Mutations at the interface of a minibinder and a DUF7878 domain

The site considered here, on a DUF7878 domain-containing protein from Macrococcus, mixes two kinds of surface. Helices rich in nonpolar side chains lie beside loops carrying several acidic ones, so a binder has to cover hydrocarbon without stranding charged groups away from water or a partner. The binder is a helical miniprotein of 77 residues. All structures and changes in binding described here come from prediction, and none from measurement.

Target sequence: MLNFDFHLVESPMDQLSDEERSKPGNFMALDANLKIKYNNTIYFDEDIAIIEFWLQLNDWLNKRDYESFHYYTIEVEDEYNPLISISPKDECYQITSPFLESEITLIDYKAGIDKKLLQLRDNMRVVIEQYIQKDISIYEVNTIEKIIKKIIEAD

Starting binder sequence: MEERYEKLRRILEEYIDDPDFVDFIVEYFAERAERYGVEIPPSLARRALEALREEGLDDPADIFLALRVLLRELRRR

Computed backbone of the complex, before any changes:
Amino acid sequence: MLNFDFHLVESPMDQLSDEERSKPGNFMALDANLKIKYNNTIYFDEDIAIIEFWLQLNDWLNKRDYESFHYYTIEVEDEYNPLISISPKDECYQITSPFLESEITLIDYKAGIDKKLLQLRDNMRVVIEQYIQKDISIYEVNTIEKIIKKIIEAD
Amino acid sequence: MEERYEKLRRILEEYIDDPDFVDFIVEYFAERAERYGVEIPPSLARRALEALREEGLDDPADIFLALRVLLRELRRR
Repeated sequence: MLNFDFHLVESPMDQLSDEERSKPGNFMALDANLKIKYNNTIYFDEDIAIIEFWLQLNDWLNKRDYESFHYYTIEVEDEYNPLISISPKDECYQITSPFLESEITLIDYKAGIDKKLLQLRDNMRVVIEQYIQKDISIYEVNTIEKIIKKIIEAD
Repeated sequence: MEERYEKLRRILEEYIDDPDFVDFIVEYFAERAERYGVEIPPSLARRALEALREEGLDDPADIFLALRVLLRELRRR
């Protein structure tokens, strides 16, 4: 059974005031450790840019047309992207990552994983917003992505 | 110091009144460009920021997110 756990990474930001944490130069660098487990065995255990991850995850979950989720980040070498992929297959989701051992694909039923992914998104939002004292839902990542892709296509 | 990043800095200064955040953004993308061998062309950055402003997305954090998306997309092509 797949499970997702995370926690904020210990950081010099822990010593900052609430006002300083709410500054974009500080909070946009916020990291969390993400663990993906199957039957209590940890298969993924890496630090992620939690706000970047949350925005991409939230956008994917909100589309309600669950194609594949591919988390791309500029925080890792391109050979490690997408850092996490969640792909539908029949009644299951498959999870892949370059950080999984080469012959491992994590798989579990969609119905259970959908609930856990929604909970992960909601829990991450609460933790992030309490830490930075700022509403992260105001960032229109879908609109930004559309604008940027249009500019790239016209280039 | 580096001429190409000075062009990005000047563009960002037109949109962001916070010089410390401008410094952060410039250093952020200079480091990634050096590490990954891909940089944001100043002309594309300007076009992105103009398009964001037209959509009312002129918060400094929106600008930073947009430049991250831009670099991500440049790395993928």

In the starting model, binder helix 2 meets target P24 and G25 and the loop from I74 to E77. Helix 3 lies by target I147 and D155, while helix 4 spans target M28, E52, Y139, I148 and I152. Each round mutates the best design so far and is compared with it.

Round 1 combines R47E, D62E and L71F, and scores above the starting design. On helix 3, binder position 47 trades a salt bridge with target D155 for contact with I151. On helix 4, D62 only grazed the target, whereas the longer E62 rests against target Y139 and I144 and hydrogen bonds to the backbone of E140. Binder F71 reaches target I74 more fully than the leucine did. The round cannot apportion the gain among the three mutations, and all are carried forward.

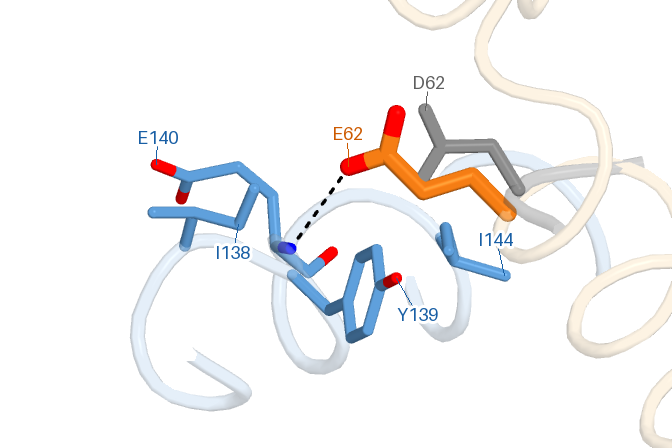
D62E beside target I138, Y139, E140 and I144, with the old side chain in gray, the new one in orange and target residues in blue. Each close-up shows one of several predicted models, with close polar atoms joined by dashes; the text goes by what most predictions agree on, which may be fewer bonds.

In round 2, D59Y scores far below the best design so far. The aspartate, in the loop before binder helix 4, was at the fringe of target Y139, and the tyrosine finds no stable contact. The binder shifts, with its F21 and F24 leaving the target's P24–G25 patch. The aspartate may help organize the loop, since its own contact seems too small to explain the loss.

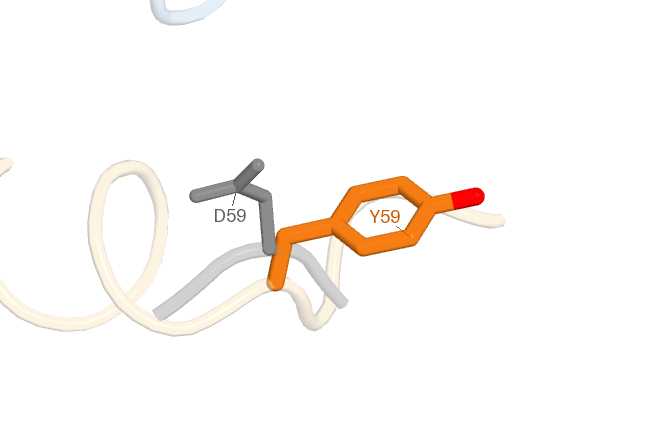
D59Y, with the earlier binder superimposed on the new pose and no target residue near enough to be drawn.

F21Y, in round 3, is computed to be unfavorable. Either ring on binder helix 2 covers target P24 and G25, but binder E62 loses its backbone hydrogen bond and binder L65 parts from target Y139. The added hydroxyl may suit this nonpolar patch poorly, although the local contacts give no clear explanation.

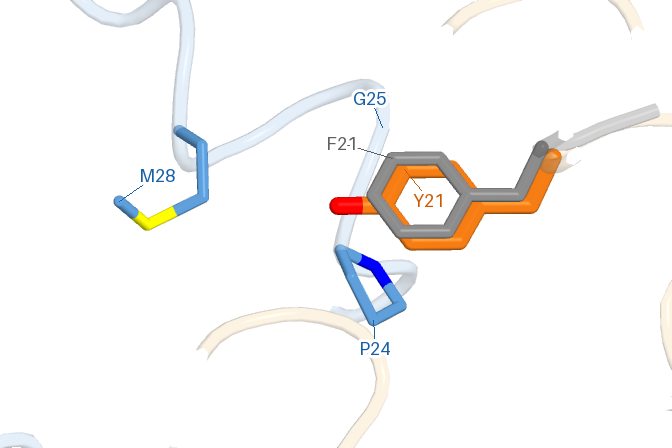
F21Y beside target P24, G25 and M28.

Round 4 introduces V69A, which scores above the best design so far and is kept. The valine on helix 4 touched target E145 and I148, and alanine retains only I148. Binder F24 gains target M28, R32 gains target I74, and Y36 recovers a hydrogen bond to the I74 backbone, though binder R68 loses its salt bridge to target E75. Removing a branched side chain next to a carboxylate plausibly lets the binder settle better, and alanine also favors a helix.

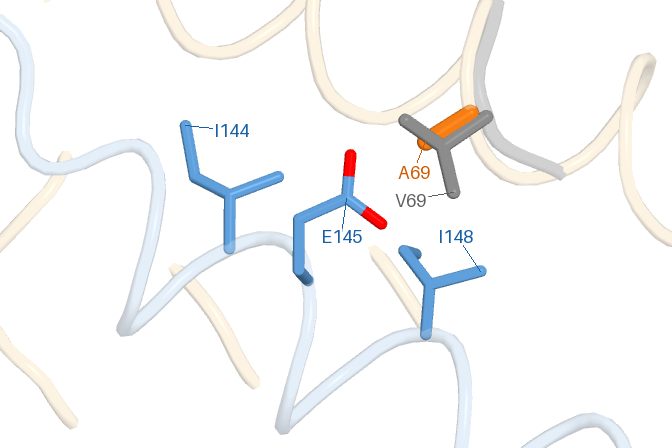
V69A beside target I144, E145 and I148.

The mutation in round 5, A48Y, is computed to be strongly unfavorable. The alanine on helix 3 sat just within reach of target I148 and I151, and tyrosine presses against I147 and I148. Meanwhile binder L52 loses target I147 and binder F24 loses target M28. The ring probably takes up room that the helices need to approach each other.

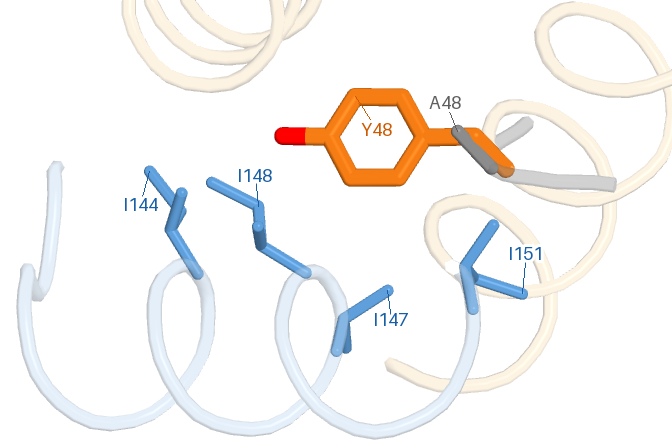
A48Y beside target I144, I147, I148 and I151.

With R68K in round 6, the design scores above the best so far, and the lysine is carried forward. Arginine at this helix 4 position had a salt bridge to target E52, while lysine bridges both E52 and E75 and still lies along I74. Binder R75 also gains a hydrogen bond to the backbone of target T73. The compact ammonium group appears to fit between the acids better than the broad guanidinium.

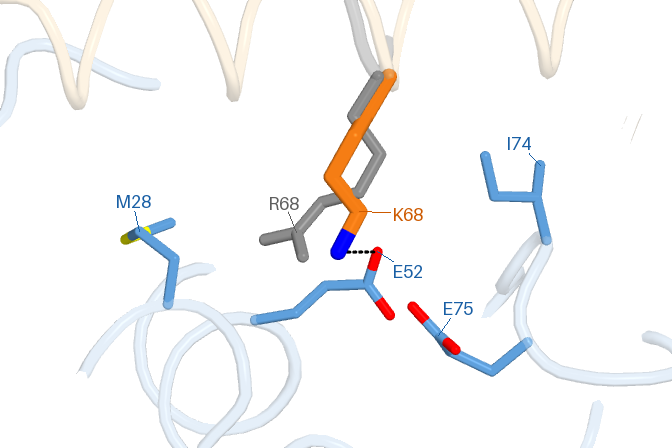
R68K beside target M28, E52, I74 and E75.

Round 7 tests F64A, and the result falls far below the best design so far. Alanine on helix 4 still touches target M28, and binder Y28 and K68 now touch that methionine too. On helix 2, however, F24 loses target A29 and R32 loses target I74. The large ring likely fills space over the methionine and supports the neighboring helix in a way a methyl group cannot.

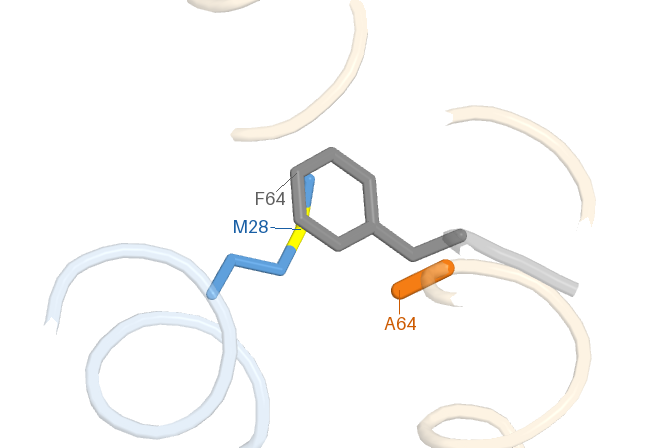
F64A beside target M28.

Together, D59R, K68H and R75D are computed to be highly unfavorable in round 8. Binder R59 has no lasting contact, and H68 replaces the lysine's salt bridges with a hydrogen bond to target E129 as the pose moves. Binder R75, late in helix 4, had bonded to the target backbone at T73 and V76 and paired with D78. Aspartate keeps none of this and may be repelled by the acidic loop, but the mutations cannot be judged separately.

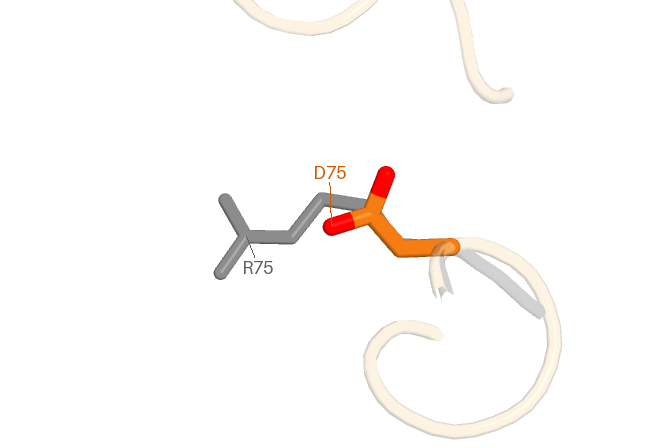
R75D, with the earlier binder overlaid on the new pose and no target residue close enough to appear.

Round 9 brings F21W, E62N and L70I, which score well below the best design so far. Binder W21 keeps target P24 but loses G25 and M28. Binder N62 keeps target I144 without Y139 or the backbone hydrogen bond, and I70, on helix 4, keeps target I148 but loses I152. Each substitution covers less of the target, so all may contribute.

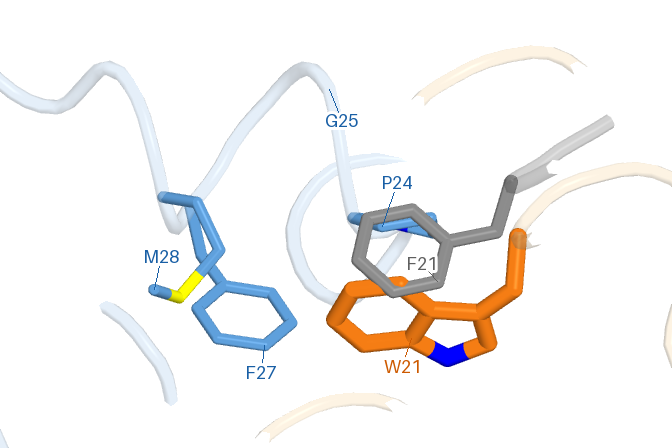
F21W beside target P24, G25, F27 and M28.

In round 10, the set D18V, F21Y and A66W is computed to be very unfavorable. No reliable complex emerges, so the new contacts are unknown. Binder D18, in a loop, had skimmed target P24, F21 had covered the patch around it, and A66 on helix 4 had lightly met target I144 and I148. Crowding by tryptophan is one possible cause, and F21Y was already unfavorable alone.

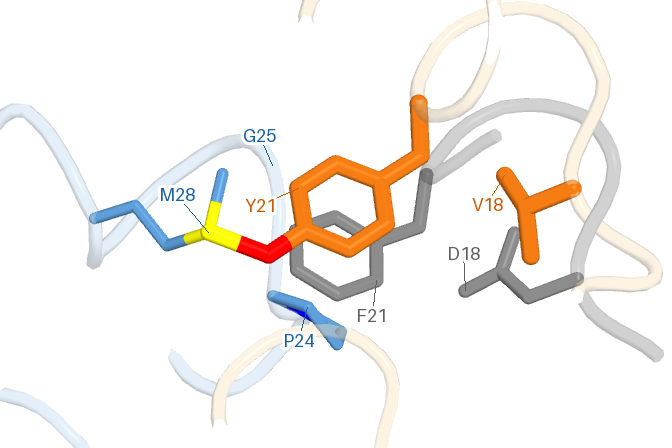
F21Y and D18V, shown with target P24, G25 and M28.

F71L, in round 11, scores about level with the best design so far, which keeps its phenylalanine. The restored leucine also contacts target I74, while binder Y36 takes over from R32 against that residue. Either nonpolar side chain seems adequate, suggesting that the gain in round 1 owed more to the other mutations.

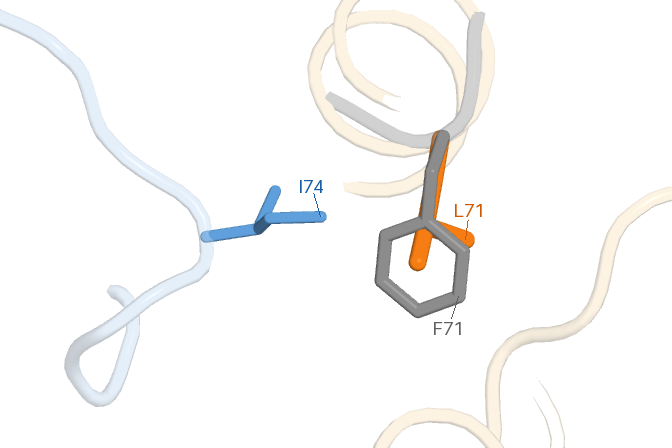
F71L beside target I74.

Round 12 makes the mutation Y28P and scores far below the best design so far. The tyrosine on binder helix 2 lay across target I74 and E75 and hydrogen bonded to E75, whereas proline hardly reaches I74. Binder Y36 also loses its hydrogen bonds to the backbone of target I74 and V76. Proline lacks both the ring hydroxyl and a backbone NH, and probably distorts the helix as well.

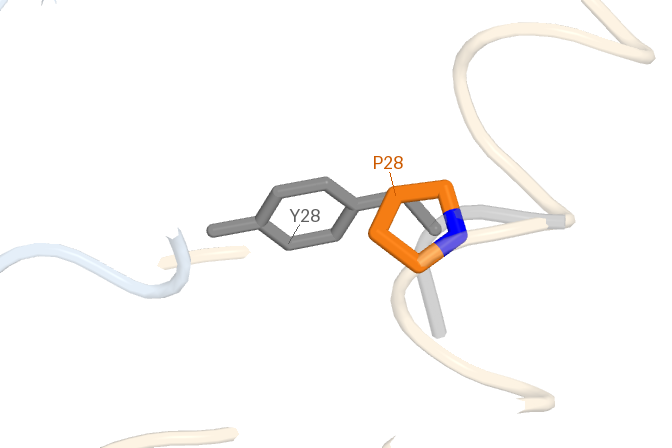
Y28P, with the earlier binder superimposed on the new pose and no target residue within drawing range.

For K68T in round 13, the computed effect is strongly unfavorable. Threonine maintains contact with target I74 but is short and neutral, and the salt bridges to target E52 and E75 disappear. As a lone mutation, it supports the inference that these acids need a long, positively charged partner.

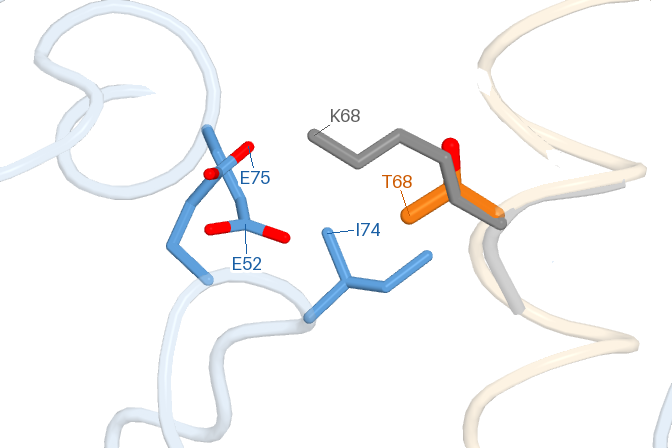
K68T beside target E52, I74 and E75.

Round 14 examines E62L, which scores below the best design so far. Leucine still lies against target Y139 and I144 but cannot hydrogen bond to the E140 backbone, and binder L57 loses its contact with E140. Glutamate seems to offer both the reach to cover this surface and a polar tip to engage the backbone.

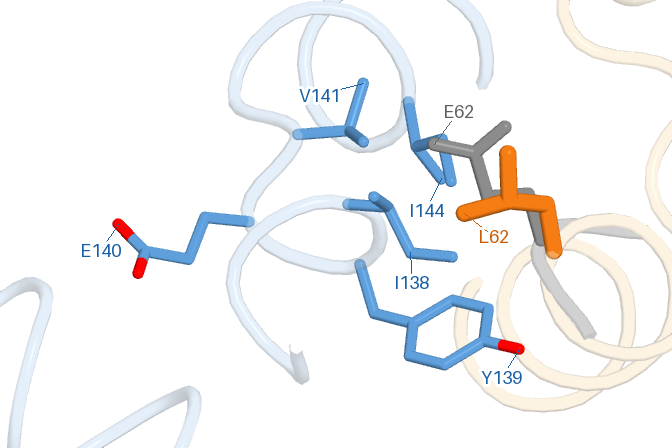
E62L beside target I138, Y139, E140, V141 and I144.

The combination of F64G, K68L and A69L in round 15 is computed to be heavily unfavorable. Binder G64 scarcely meets target M28, and L68 turns to that methionine with no salt bridges. Binder L69 spreads over target I144, E145 and I148, restoring bulk where removing it had helped. All three run against earlier single-mutation results, though their shares of the loss are unknown.

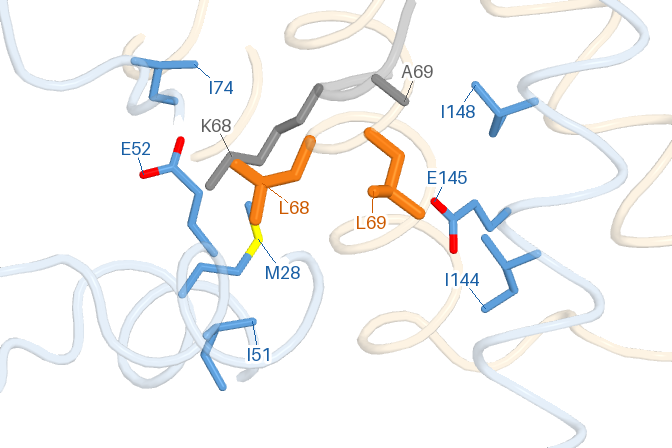
K68L and A69L beside target M28, I51, E52, I74, I144, E145 and I148.

In round 16, E47V, E55W and K68H score far below the best design so far. On helix 3, V47 keeps target I151, and W55 adds target T143 to the existing contact with I147. Binder H68 touches target E52 and I74 without forming a salt bridge, and binder F21 and F24 both lose target M28. The shorter, mostly neutral histidine is a likely cause, but is not tested alone.

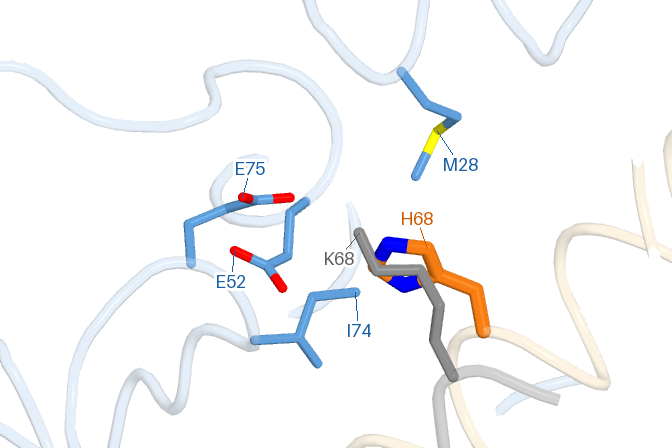
K68H beside target M28, E52, I74 and E75.

F29V leaves the score essentially unchanged in round 17 and is not adopted. The phenylalanine on binder helix 2 only brushed target I74, and valine makes no persistent contact. This position appears to add little to the interface.

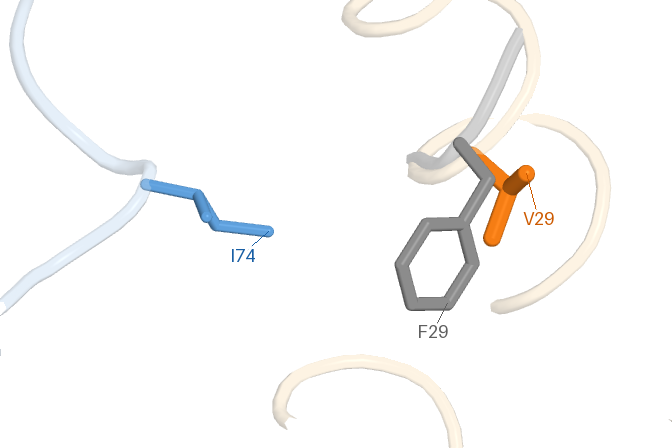
F29V beside target I74.

Round 18 joins E62V, A66T and K68E, a set computed to be strongly unfavorable. The prediction yields no dependable binding arrangement. Binder V62 cannot supply the glutamate's hydrogen bond, T66 adds a branch near target I144 and I148, and E68 puts a negative charge where lysine paired with target E52 and E75. Repulsion is a reasonable suspicion, though no contacts confirm it.

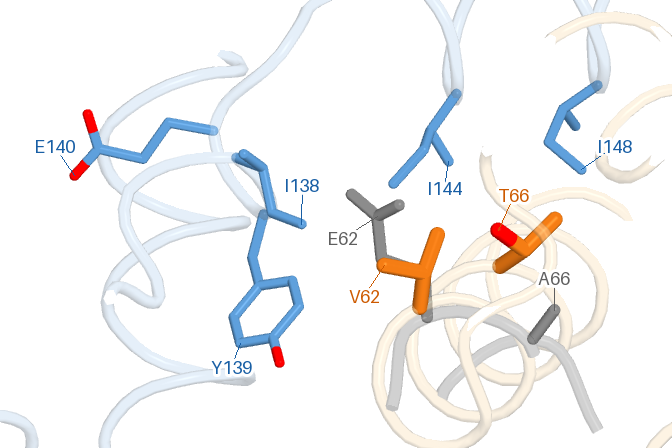
E62V and A66T, shown with target I138, Y139, E140, I144 and I148.

The best design overall is the one from round 6, carrying R47E, D62E, R68K, V69A and L71F. It scores far above the start, and its interface is predicted with confidence.

Final binder sequence: MEERYEKLRRILEEYIDDPDFVDFIVEYFAERAERYGVEIPPSLAREALEALREEGLDDPAEIFLALKALFRELRRR

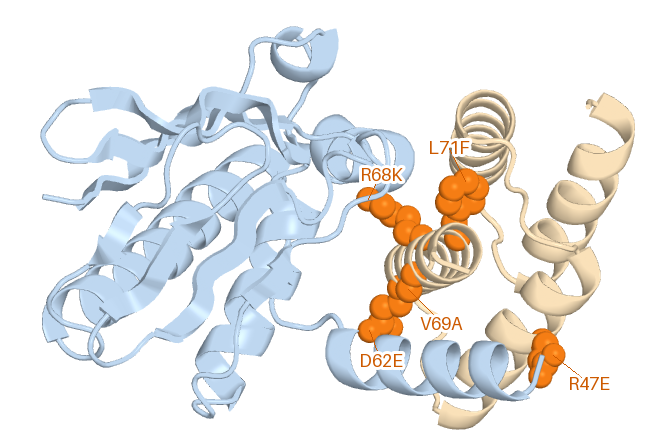
The final complex, with the target in pale blue, the binder in pale orange and side chains that differ from the start as orange spheres.

Against this target, the predictions favor a long cation at binder position 68, preferably lysine, between target E52 and E75. The modelled interface also holds the target's acidic loop through binder Y28, R32, Y36 and R75. Phenylalanine is favored at binder positions 21 and 64, over target P24, G25 and M28, and glutamate at 62, where it can reach the E140 backbone. Facing target I148, binder positions 48 and 69 do best with alanine, while 71 accepts leucine or phenylalanine and 29 tolerates valine. The predictions disfavor removing the positive charge at binder position 68, placing proline at 28, replacing loop residue D59 with tyrosine, and adding bulk where the helices already meet closely.